# Side-chain swaps in a nanobody designed against a Bacteroidota peptidyl-prolyl cis-trans isomerase

Target isomerase: MITTASGLQYKTLKEGTGDKAKSGDEVFIHETMSYRNDSLLFDSRTLPTPVKVLIGGNQAIKGVDEGLRGMQQGEIRKMIVPPALSKRSGNPTFPHPDSVLVYEVELIEIVK

Starting nanobody (VHH), numbered sequentially: DVQLQESGGGSVQAGGSLTLSCTASGLIRSIYNMGWYRQAPGKERELIATIGFDGLAWYKDSVQGRFIITRDNTGDNTKSTVTLQMNRLKPEDTAVYYCNTKDRKTKKQTWGQGTRVTVSS

Modelled complex:
Amino acid sequence: MITTASGLQYKTLKEGTGDKAKSGDEVFIHETMSYRNDSLLFDSRTLPTPVKVLIGGNQAIKGVDEGLRGMQQGEIRKMIVPPALSKRSGNPTFPHPDSVLVYEVELIEIVK
Amino acid sequence: DVQLQESGGGSVQAGGSLTLSCTASGLIRSIYNMGWYRQAPGKERELIATIGFDGLAWYKDSVQGRFIITRDNTGDNTKSTVTLQMNRLKPEDTAVYYCNTKDRKTKKQTWGQGTRVTVSS
Repeated sequence: MITTASGLQYKTLKEGTGDKAKSGDEVFIHETMSYRNDSLLFDSRTLPTPVKVLIGGNQAIKGVDEGLRGMQQGEIRKMIVPPALSKRSGNPTFPHPDSVLVYEVELIEIVK
Repeated sequence: DVQLQESGGGSVQAGGSLTLSCTASGLIRSIYNMGWYRQAPGKERELIATIGFDGLAWYKDSVQGRFIITRDNTGDNTKSTVTLQMNRLKPEDTAVYYCNTKDRKTKKQTWGQGTRVTVSS
């Protein structure tokens, strides 16, 4: 586990190759999201196609946006996202707003 | 039980814009994905956009870049409003649009009544 200055923790589960994703890139990803106790909340693989994300475009939550940076195509990262790195932290409309979210993110493709 | 209230359909010329809205109420603390399907005459109902409770959006390729889905969870975790901003509309976008929720644990789906969108050339 690597811990960044923001408090994001991550580790590589599967290595990727090629260019590293950076701010300004559009990428296609798959992801799972769960609570710390492995209660699965979402799996994008149930969707017809991967999810397109603009890194730095305020589309993914802050922690996932940070964790995408430096990923290579084919890489899978586990990301432990503290509440402060979720745009839902402290928001009473969000179930369990102060819970840690655990993501597994696969970078499918970097759009050039 | 989840209740869905849709609004915002109508007729517009090609190149125009419309905004659809769907308010889901009666949400139990379960995590819900919300989205929009559409069905054109003689076609199967197709998923066109989804949004999770964390705000991450998915779009079908044919609407990517033209449609924007947003989600606002309000108040006490019992209501969620999803908006579909439809820009640069084409006649091919003519369909009945359905709001949908899917509970991620139980897999129970709830459907809106459908909202007609007509795009004339």

All structures and binding outcomes described here are computed, not measured.

## Asn33 to Thr, Leu56 to Val

Binder Asn33, in CDR1, rests against target Phe42, and Leu56, in CDR2, against target Glu31, Val51 and Ala60. The variant scores far below the starting design, which remains the running best. Thr33 only grazes Phe42 and Val56 no longer reaches Glu31, so thinner packing at either site may be responsible.

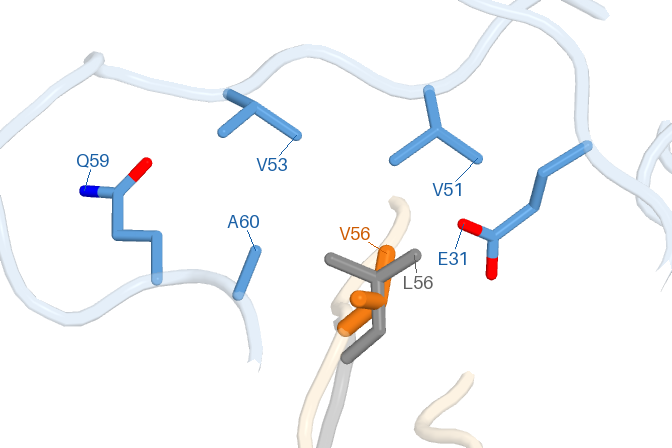
Leu56 to Val beside target Glu31, Val51 and Ala60, with the old side chain gray, the new one orange and target residues blue. These views use one predicted model apiece and draw its polar contacts as dashes; only those that persist from model to model count as bonds in the text.

## Arg29 to His, Ile31 to Tyr, Asp54 to Tyr

In CDR1, Arg29 brushes target Pro95, while Ile31 lies against target Leu41 and Pro95. Asp54, in CDR2, hydrogen-bonds to target Tyr103 despite the like charge of target Glu31 nearby. Predicted affinity decreases sharply. No reliable pose emerges, though crowding by the new rings is conceivable.

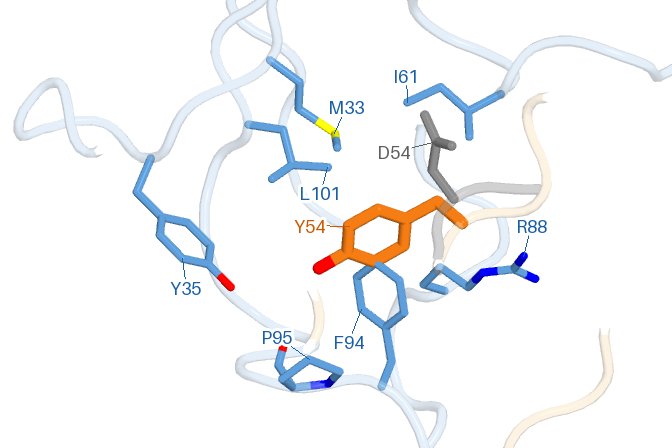
Asp54 to Tyr, overlaid on the earlier pose, near target Met33, Ile61 and Phe94.

## Arg29 to Ser, Leu56 to Glu

This step shortens Arg29, at the edge of target Pro95, and gives a charge to Leu56, which covers target Glu31, Val51 and Ala60. A large predicted loss follows. The placement is uncertain, but a carboxylate would plausibly suit neither the nonpolar patch nor the acidic Glu31.

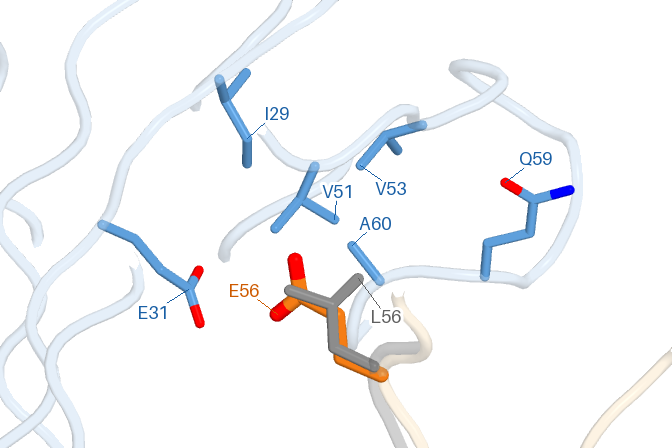
Leu56 to Glu, overlaid on the earlier pose, near target Glu31, Val51 and Ala60.

## Arg29 to Lys, Ile31 to Met, Tyr59 to Leu

Binder Ile31 meets target Leu41 and Pro95, whereas Arg29 and Tyr59 only skim target Pro95 and Thr49, respectively. The modelled interaction gets much weaker. Met31 reaches target Met33, Tyr35 and Leu41, but Lys29 and Leu59 hold no lasting contact, and binder Leu56 leaves target Ala60. These losses may outweigh the new packing.

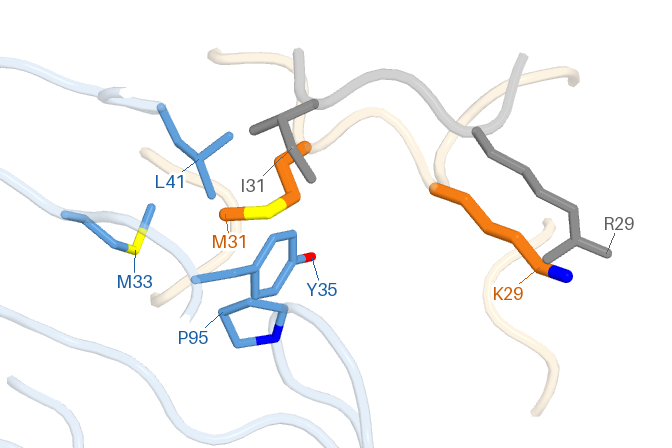
Ile31 to Met and Arg29 to Lys, with target Met33, Tyr35, Leu41 and Pro95.

## Asp54 to Glu, Leu56 to Ile

Both swaps are conservative, altering the binder's hydrogen-bond partner for target Tyr103 and its cover over target Glu31, Val51 and Ala60. The pair scores far below the running best. No dependable pose results, which hints that length or branching matters here even when chemistry is preserved.

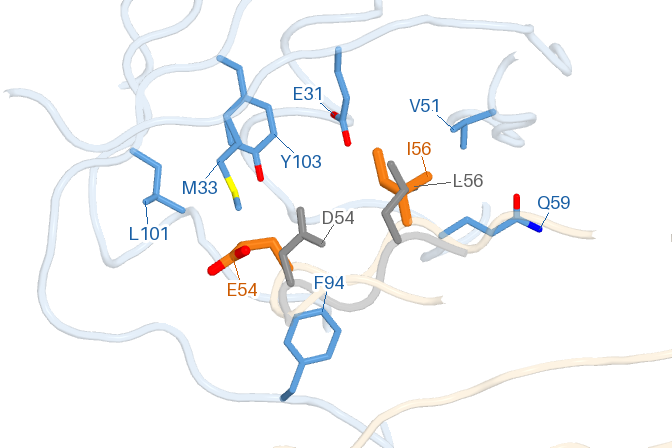
Asp54 to Glu and Leu56 to Ile, near target Glu31, Val51 and Tyr103.

## Arg29 to Ile, Asp54 to Gln

Binder Arg29 makes slight contact with target Pro95, and Asp54 bonds to target Tyr103 beside Glu31. Replacing them brings a steep predicted loss. The model cannot place the binder reliably, and any relief from removing the acid near Glu31 is evidently insufficient in this combination.

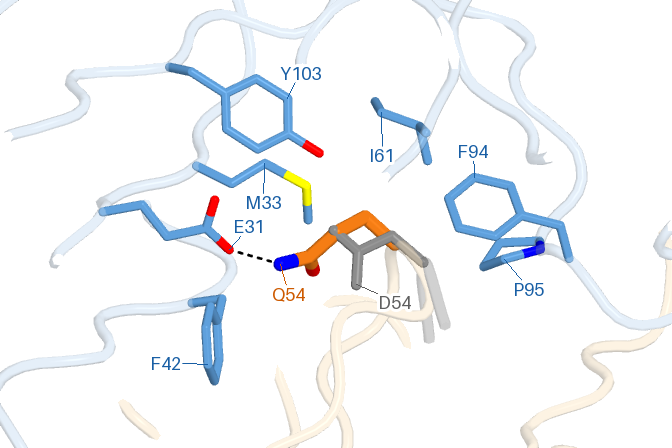
Asp54 to Gln, with target Glu31, Met33 and Tyr103.

## Ile31 to Val, Asp54 to Glu, Tyr59 to Glu

The outgoing residues touch target Leu41 and Pro95 (Ile31), Tyr103 (Asp54) and, faintly, Thr49 (Tyr59). Predicted affinity decreases greatly. Without a trustworthy pose the cause stays open, although Glu54 is a suspect because it recurs from an earlier loss.

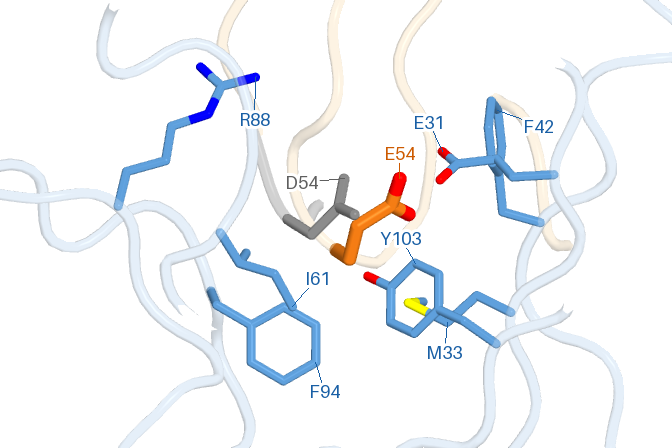
Asp54 to Glu, with target Glu31, Arg88 and Tyr103.

## Ile31 to Thr, Ala57 to Glu

Binder Ile31 sits against target Leu41 and Pro95, and Ala57, in CDR2, lightly touches target Val51 and Lys52. The variant scores well below the running best. Glu57 forms a salt bridge with target Arg88, while Thr31 has no stable contact. The ion pair may not repay the cost of stripping water from its charges.

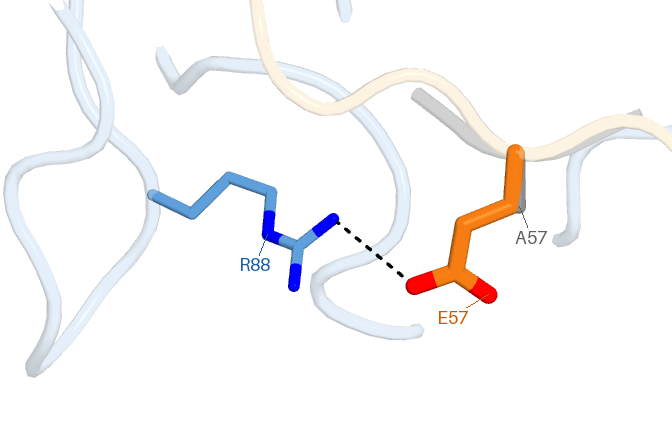
Ala57 to Glu, with target Arg88.

## Ile31 to Met, Phe53 to Ile

Ile31, on target Leu41 and Pro95, changes together with CDR2 residue Phe53, on target Phe94. The modelled interaction gets stronger, and this design becomes the running best. Met31 has no persistent contact, but Ile53 meets both Phe94 and Pro95, and binder Tyr32 settles on Leu41. A compact branched side chain may fit this loop better than a ring, though neither swap is tested alone.

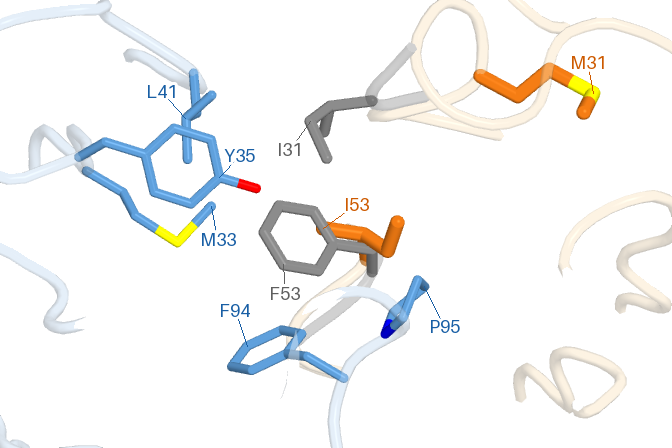
Phe53 to Ile and Ile31 to Met, with target Leu41, Phe94 and Pro95.

## Asn33 to Glu, Arg104 to Lys

In the design now carrying Met31 and Ile53, Asn33 contacts target Phe42. Arg104, in CDR3, lies along target Leu41 and hydrogen-bonds to the backbone of target Leu40. The predicted loss is large, and no pose is convincing. Lysine keeps the charge but may not reproduce the reach and bonding geometry of arginine.

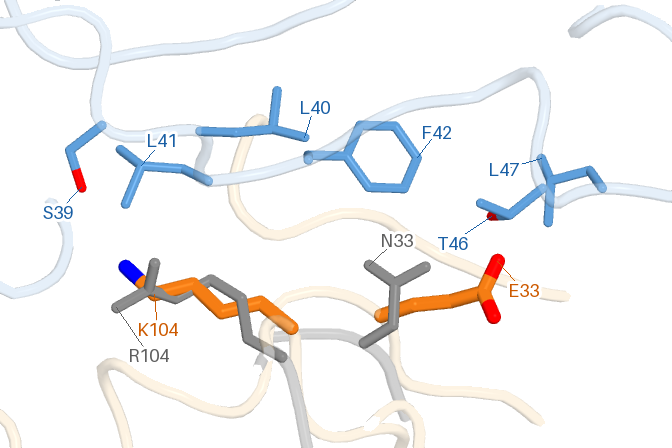
Arg104 to Lys and Asn33 to Glu, near target Leu40, Leu41 and Phe42.

## Arg29 to Ser, Tyr32 to Ile

Arg29 now has no regular partner, while its CDR1 neighbour Tyr32 hydrogen-bonds to target Tyr35 and leans on target Leu41. Predicted affinity is essentially unchanged, and the running best stays. Ser29 remains free, Ile32 keeps Leu41, and binder Asn77 bonds to the backbone of target Pro95. The bond to Tyr35 thus appears dispensable or replaceable.

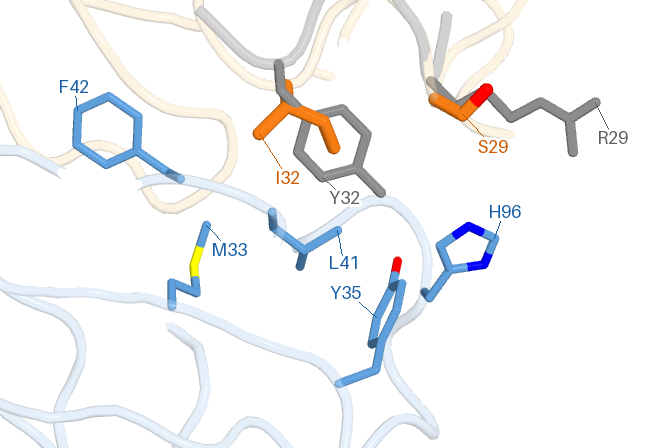
Tyr32 to Ile and Arg29 to Ser, with target Tyr35, Leu41 and Phe42.

## Thr50 to Met, Trp58 to Val, Arg104 to Leu

In CDR2, Thr50 grazes target Leu47, and Trp58 spans target Leu47, Pro48 and Val51 while hydrogen-bonding to Thr49 and its backbone. Arg104 holds target Leu40 and Leu41. The modelled interaction gets far weaker.

The binder shifts, with Met50 on target Leu47 and Leu104 on target Thr46. Val58 keeps the nonpolar partners but lacks the Thr49 bonds, and binder Asp54 releases target Tyr103. New bonds from binder Asn33 to target Thr46 and from the Asp54 backbone to target Arg88 apparently cannot compensate.

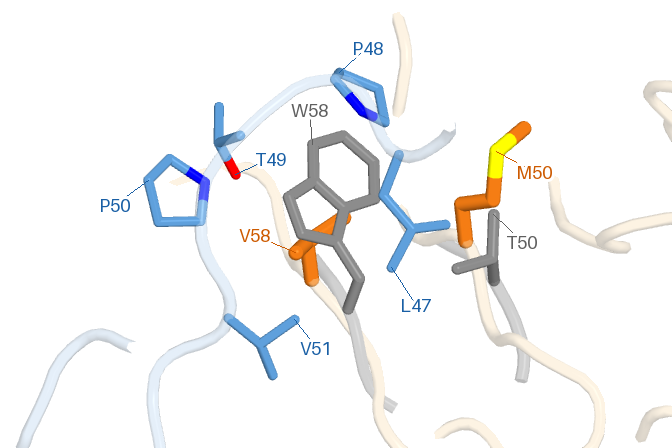
Trp58 to Val and Thr50 to Met, with target Leu47, Pro48, Thr49 and Val51.

## Asn33 to Asp, Thr50 to His

Binder Asn33 rests on target Phe42, and Thr50 just reaches target Leu47. The variant scores level with the running best and is not carried forward. Asp33 loosens from Phe42, while His50 contacts both Phe42 and Leu47. Elsewhere, binder Ile53 trades target Pro95 for Met33, and binder Tyr32 leaves target Leu41, among other adjustments. Gains and losses seem to cancel.

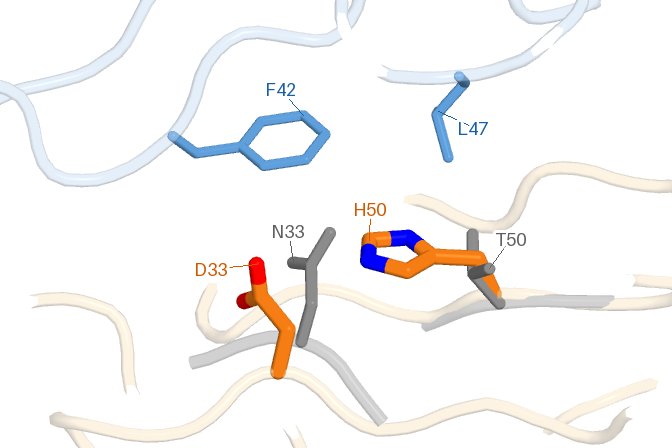
Thr50 to His and Asn33 to Asp, with target Phe42 and Leu47.

## Asp54 to Glu, Ala57 to Pro

Besides bonding to target Tyr103 near Glu31, Asp54 now nestles against target Met33 and Phe94. Ala57 skims target Val51 and Lys52. Predicted affinity decreases heavily, and the pose is unresolved. The longer acid may fit poorly, or proline may distort CDR2.

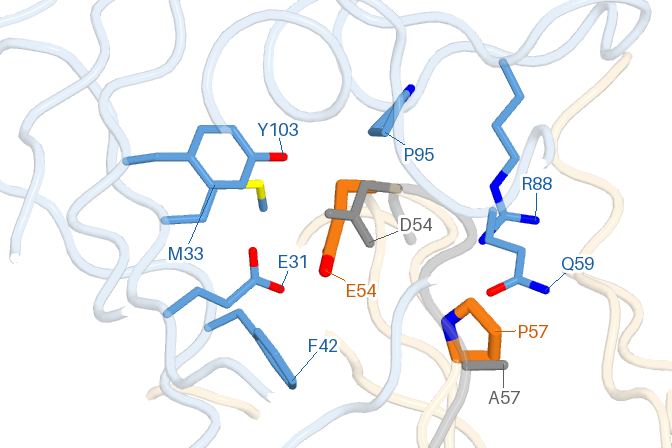
Asp54 to Glu and Ala57 to Pro, near target Glu31, Met33 and Tyr103.

## Asp54 to Ser, Trp58 to Gln, Arg104 to Tyr

These binder residues hydrogen-bond to target Tyr103, Thr49 and the Leu40 backbone, respectively, and each also contributes packing. The variant scores far below the running best. It has no credible pose, perhaps because several anchors are disturbed at once.

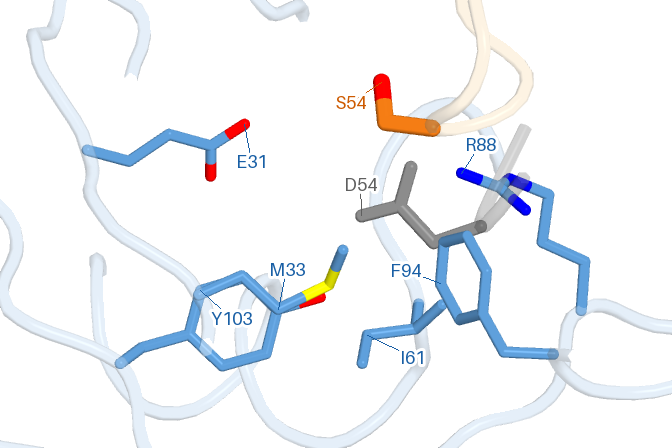
Asp54 to Ser, with target Glu31, Met33 and Tyr103.

## Asn33 to Leu, Ala57 to Leu, Lys105 to Glu

Asn33 touches target Phe42, Ala57 brushes target Val51 and Lys52, and Lys105, in CDR3, has no consistent partner. The result is a large predicted loss. Leu33 retains Phe42, Leu57 scarcely meets Val51, and Glu105 stays free. Binder Leu56 slips off target Ala60, but the contacts hardly explain so large a drop.

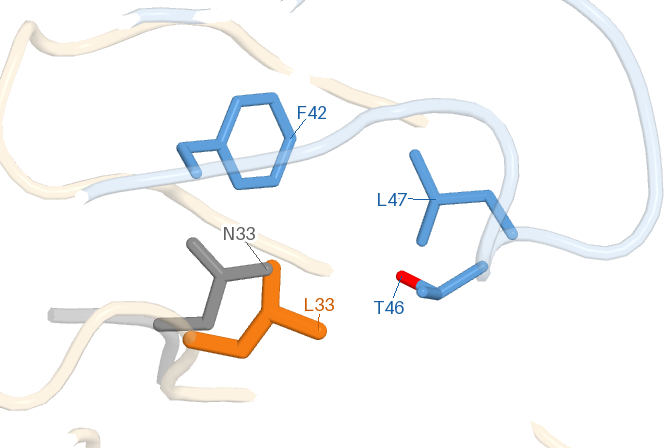
Asn33 to Leu, with target Phe42, Thr46 and Leu47.

## Thr50 to Phe, Ile53 to Phe, Asp54 to Trp

Aromatic rings replace Thr50, near target Leu47, Ile53, on target Phe94 and Pro95, and Asp54, bonded to target Tyr103. The modelled interaction gets much weaker, with no reliable placement. The starting design accommodates Phe53, so the other rings, or their combined bulk, are likelier causes.

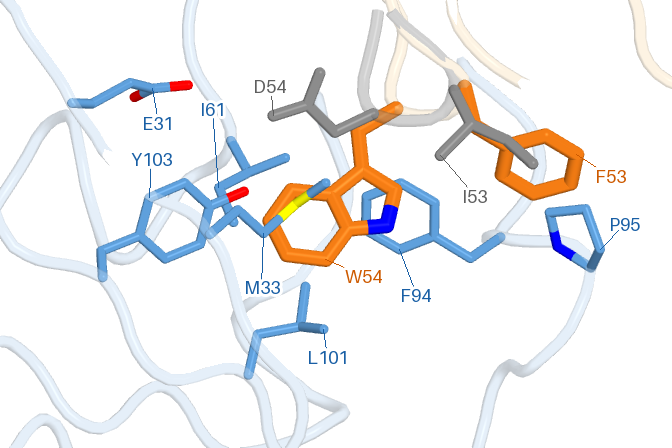
Asp54 to Trp and Ile53 to Phe, overlaid on the earlier pose, near target Met33, Phe94 and Tyr103.

## Ser30 to Arg, Met31 to Leu, Gly52 to Leu

Neither Ser30 and Met31 in CDR1 nor Gly52 in CDR2 maintains a target contact. The variant scores above the running best and takes its place.

Leu52 fills space against target Phe42 and Leu47, whereas Arg30 stays free and Leu31 grazes target Thr93. The pose shifts, bringing binder Ile28 onto target Pro92, and binder Tyr32 leaves target Leu41 to hydrogen-bond with target Thr46 and the Asp43 backbone. Binder Asn33 loses target Phe42, and the binder's Gly55 backbone loses its bond to target Arg88. Nonpolar burial by Leu52 is a plausible source of the predicted gain, although the swaps are not separated.

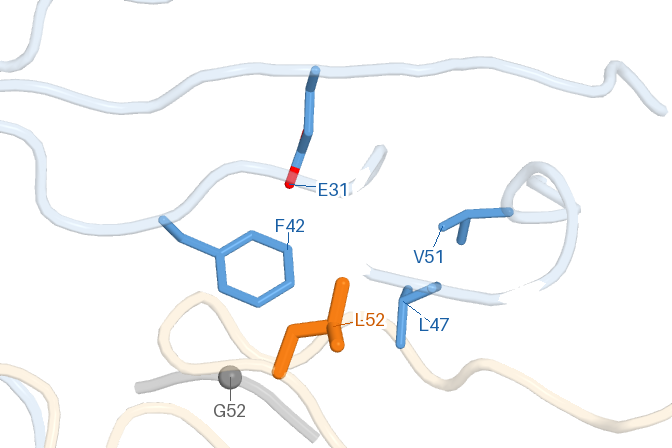
Gly52 to Leu, with target Phe42, Leu47 and Val51.

## Arg29 to Glu, Leu56 to His

In the shifted pose, Arg29 skims target Pro92, Thr93 and Pro95, and Leu56 lies among target Val51, Val53, Gln59 and Ala60. Predicted affinity decreases, so the running best stands. Glu29 only brushes Thr93. His56 keeps Ala60 and hydrogen-bonds to target Glu31 but gives up the valines, while binder Tyr32 loses its bond to target Thr46. The new polar contact probably does not replace leucine's packing.

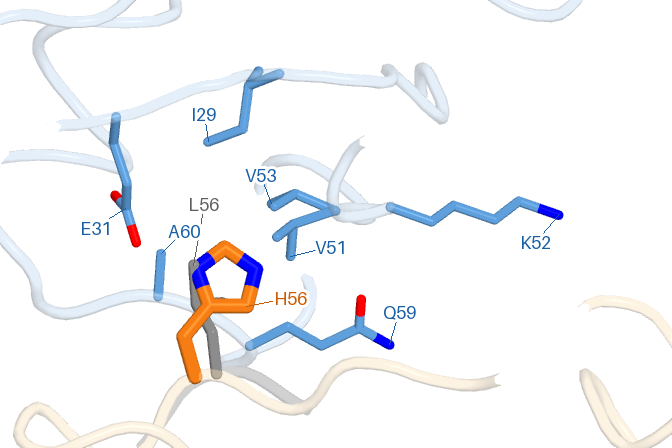
Leu56 to His, with target Glu31, Val51, Val53 and Ala60.

## What the predictions favor

The best design overall carries Ser30 to Arg, Ile31 to Leu, Gly52 to Leu and Phe53 to Ile. It scores above the start and has a confidently modelled interface.

Final nanobody: DVQLQESGGGSVQAGGSLTLSCTASGLIRRLYNMGWYRQAPGKERELIATILIDGLAWYKDSVQGRFIITRDNTGDNTKSTVTLQMNRLKPEDTAVYYCNTKDRKTKKQTWGQGTRVTVSS

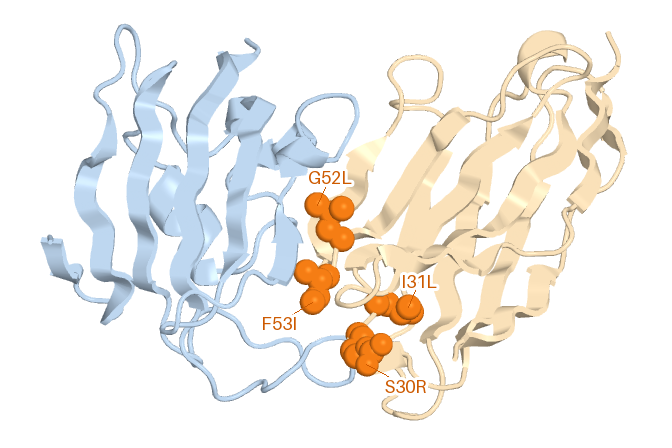
The final complex, with the target pale blue, the binder pale orange and the side chains that differ from the start as orange spheres.

The predictions favor an interface centred on CDR2, with aliphatic side chains against the target's nonpolar surface. Binder Leu52 covers target Phe42 and Leu47, Ile53 meets target Met33, Phe42 and Phe94, and Leu56 lies over target Val51, Val53 and Ala60. Polar anchors accompany them: a short acid at binder position 54 for target Tyr103, and Trp58, which combines broad packing with bonds to target Thr49. Around this core, binder Tyr32 bonds to target Asp43 and Thr46, Arg104 rests on target Leu41, and framework residues add peripheral contacts.

Every variant that replaces binder Asp54, Leu56, Ala57, Trp58 or Arg104 brings a predicted loss, even with conservative swaps. Because swaps always come in combination, these patterns suggest individual requirements without proving them. The models favor keeping those residues and filling unused nonpolar space beside them, and they disfavor bulk at position 54 or trading established packing for a new salt bridge or hydrogen bond.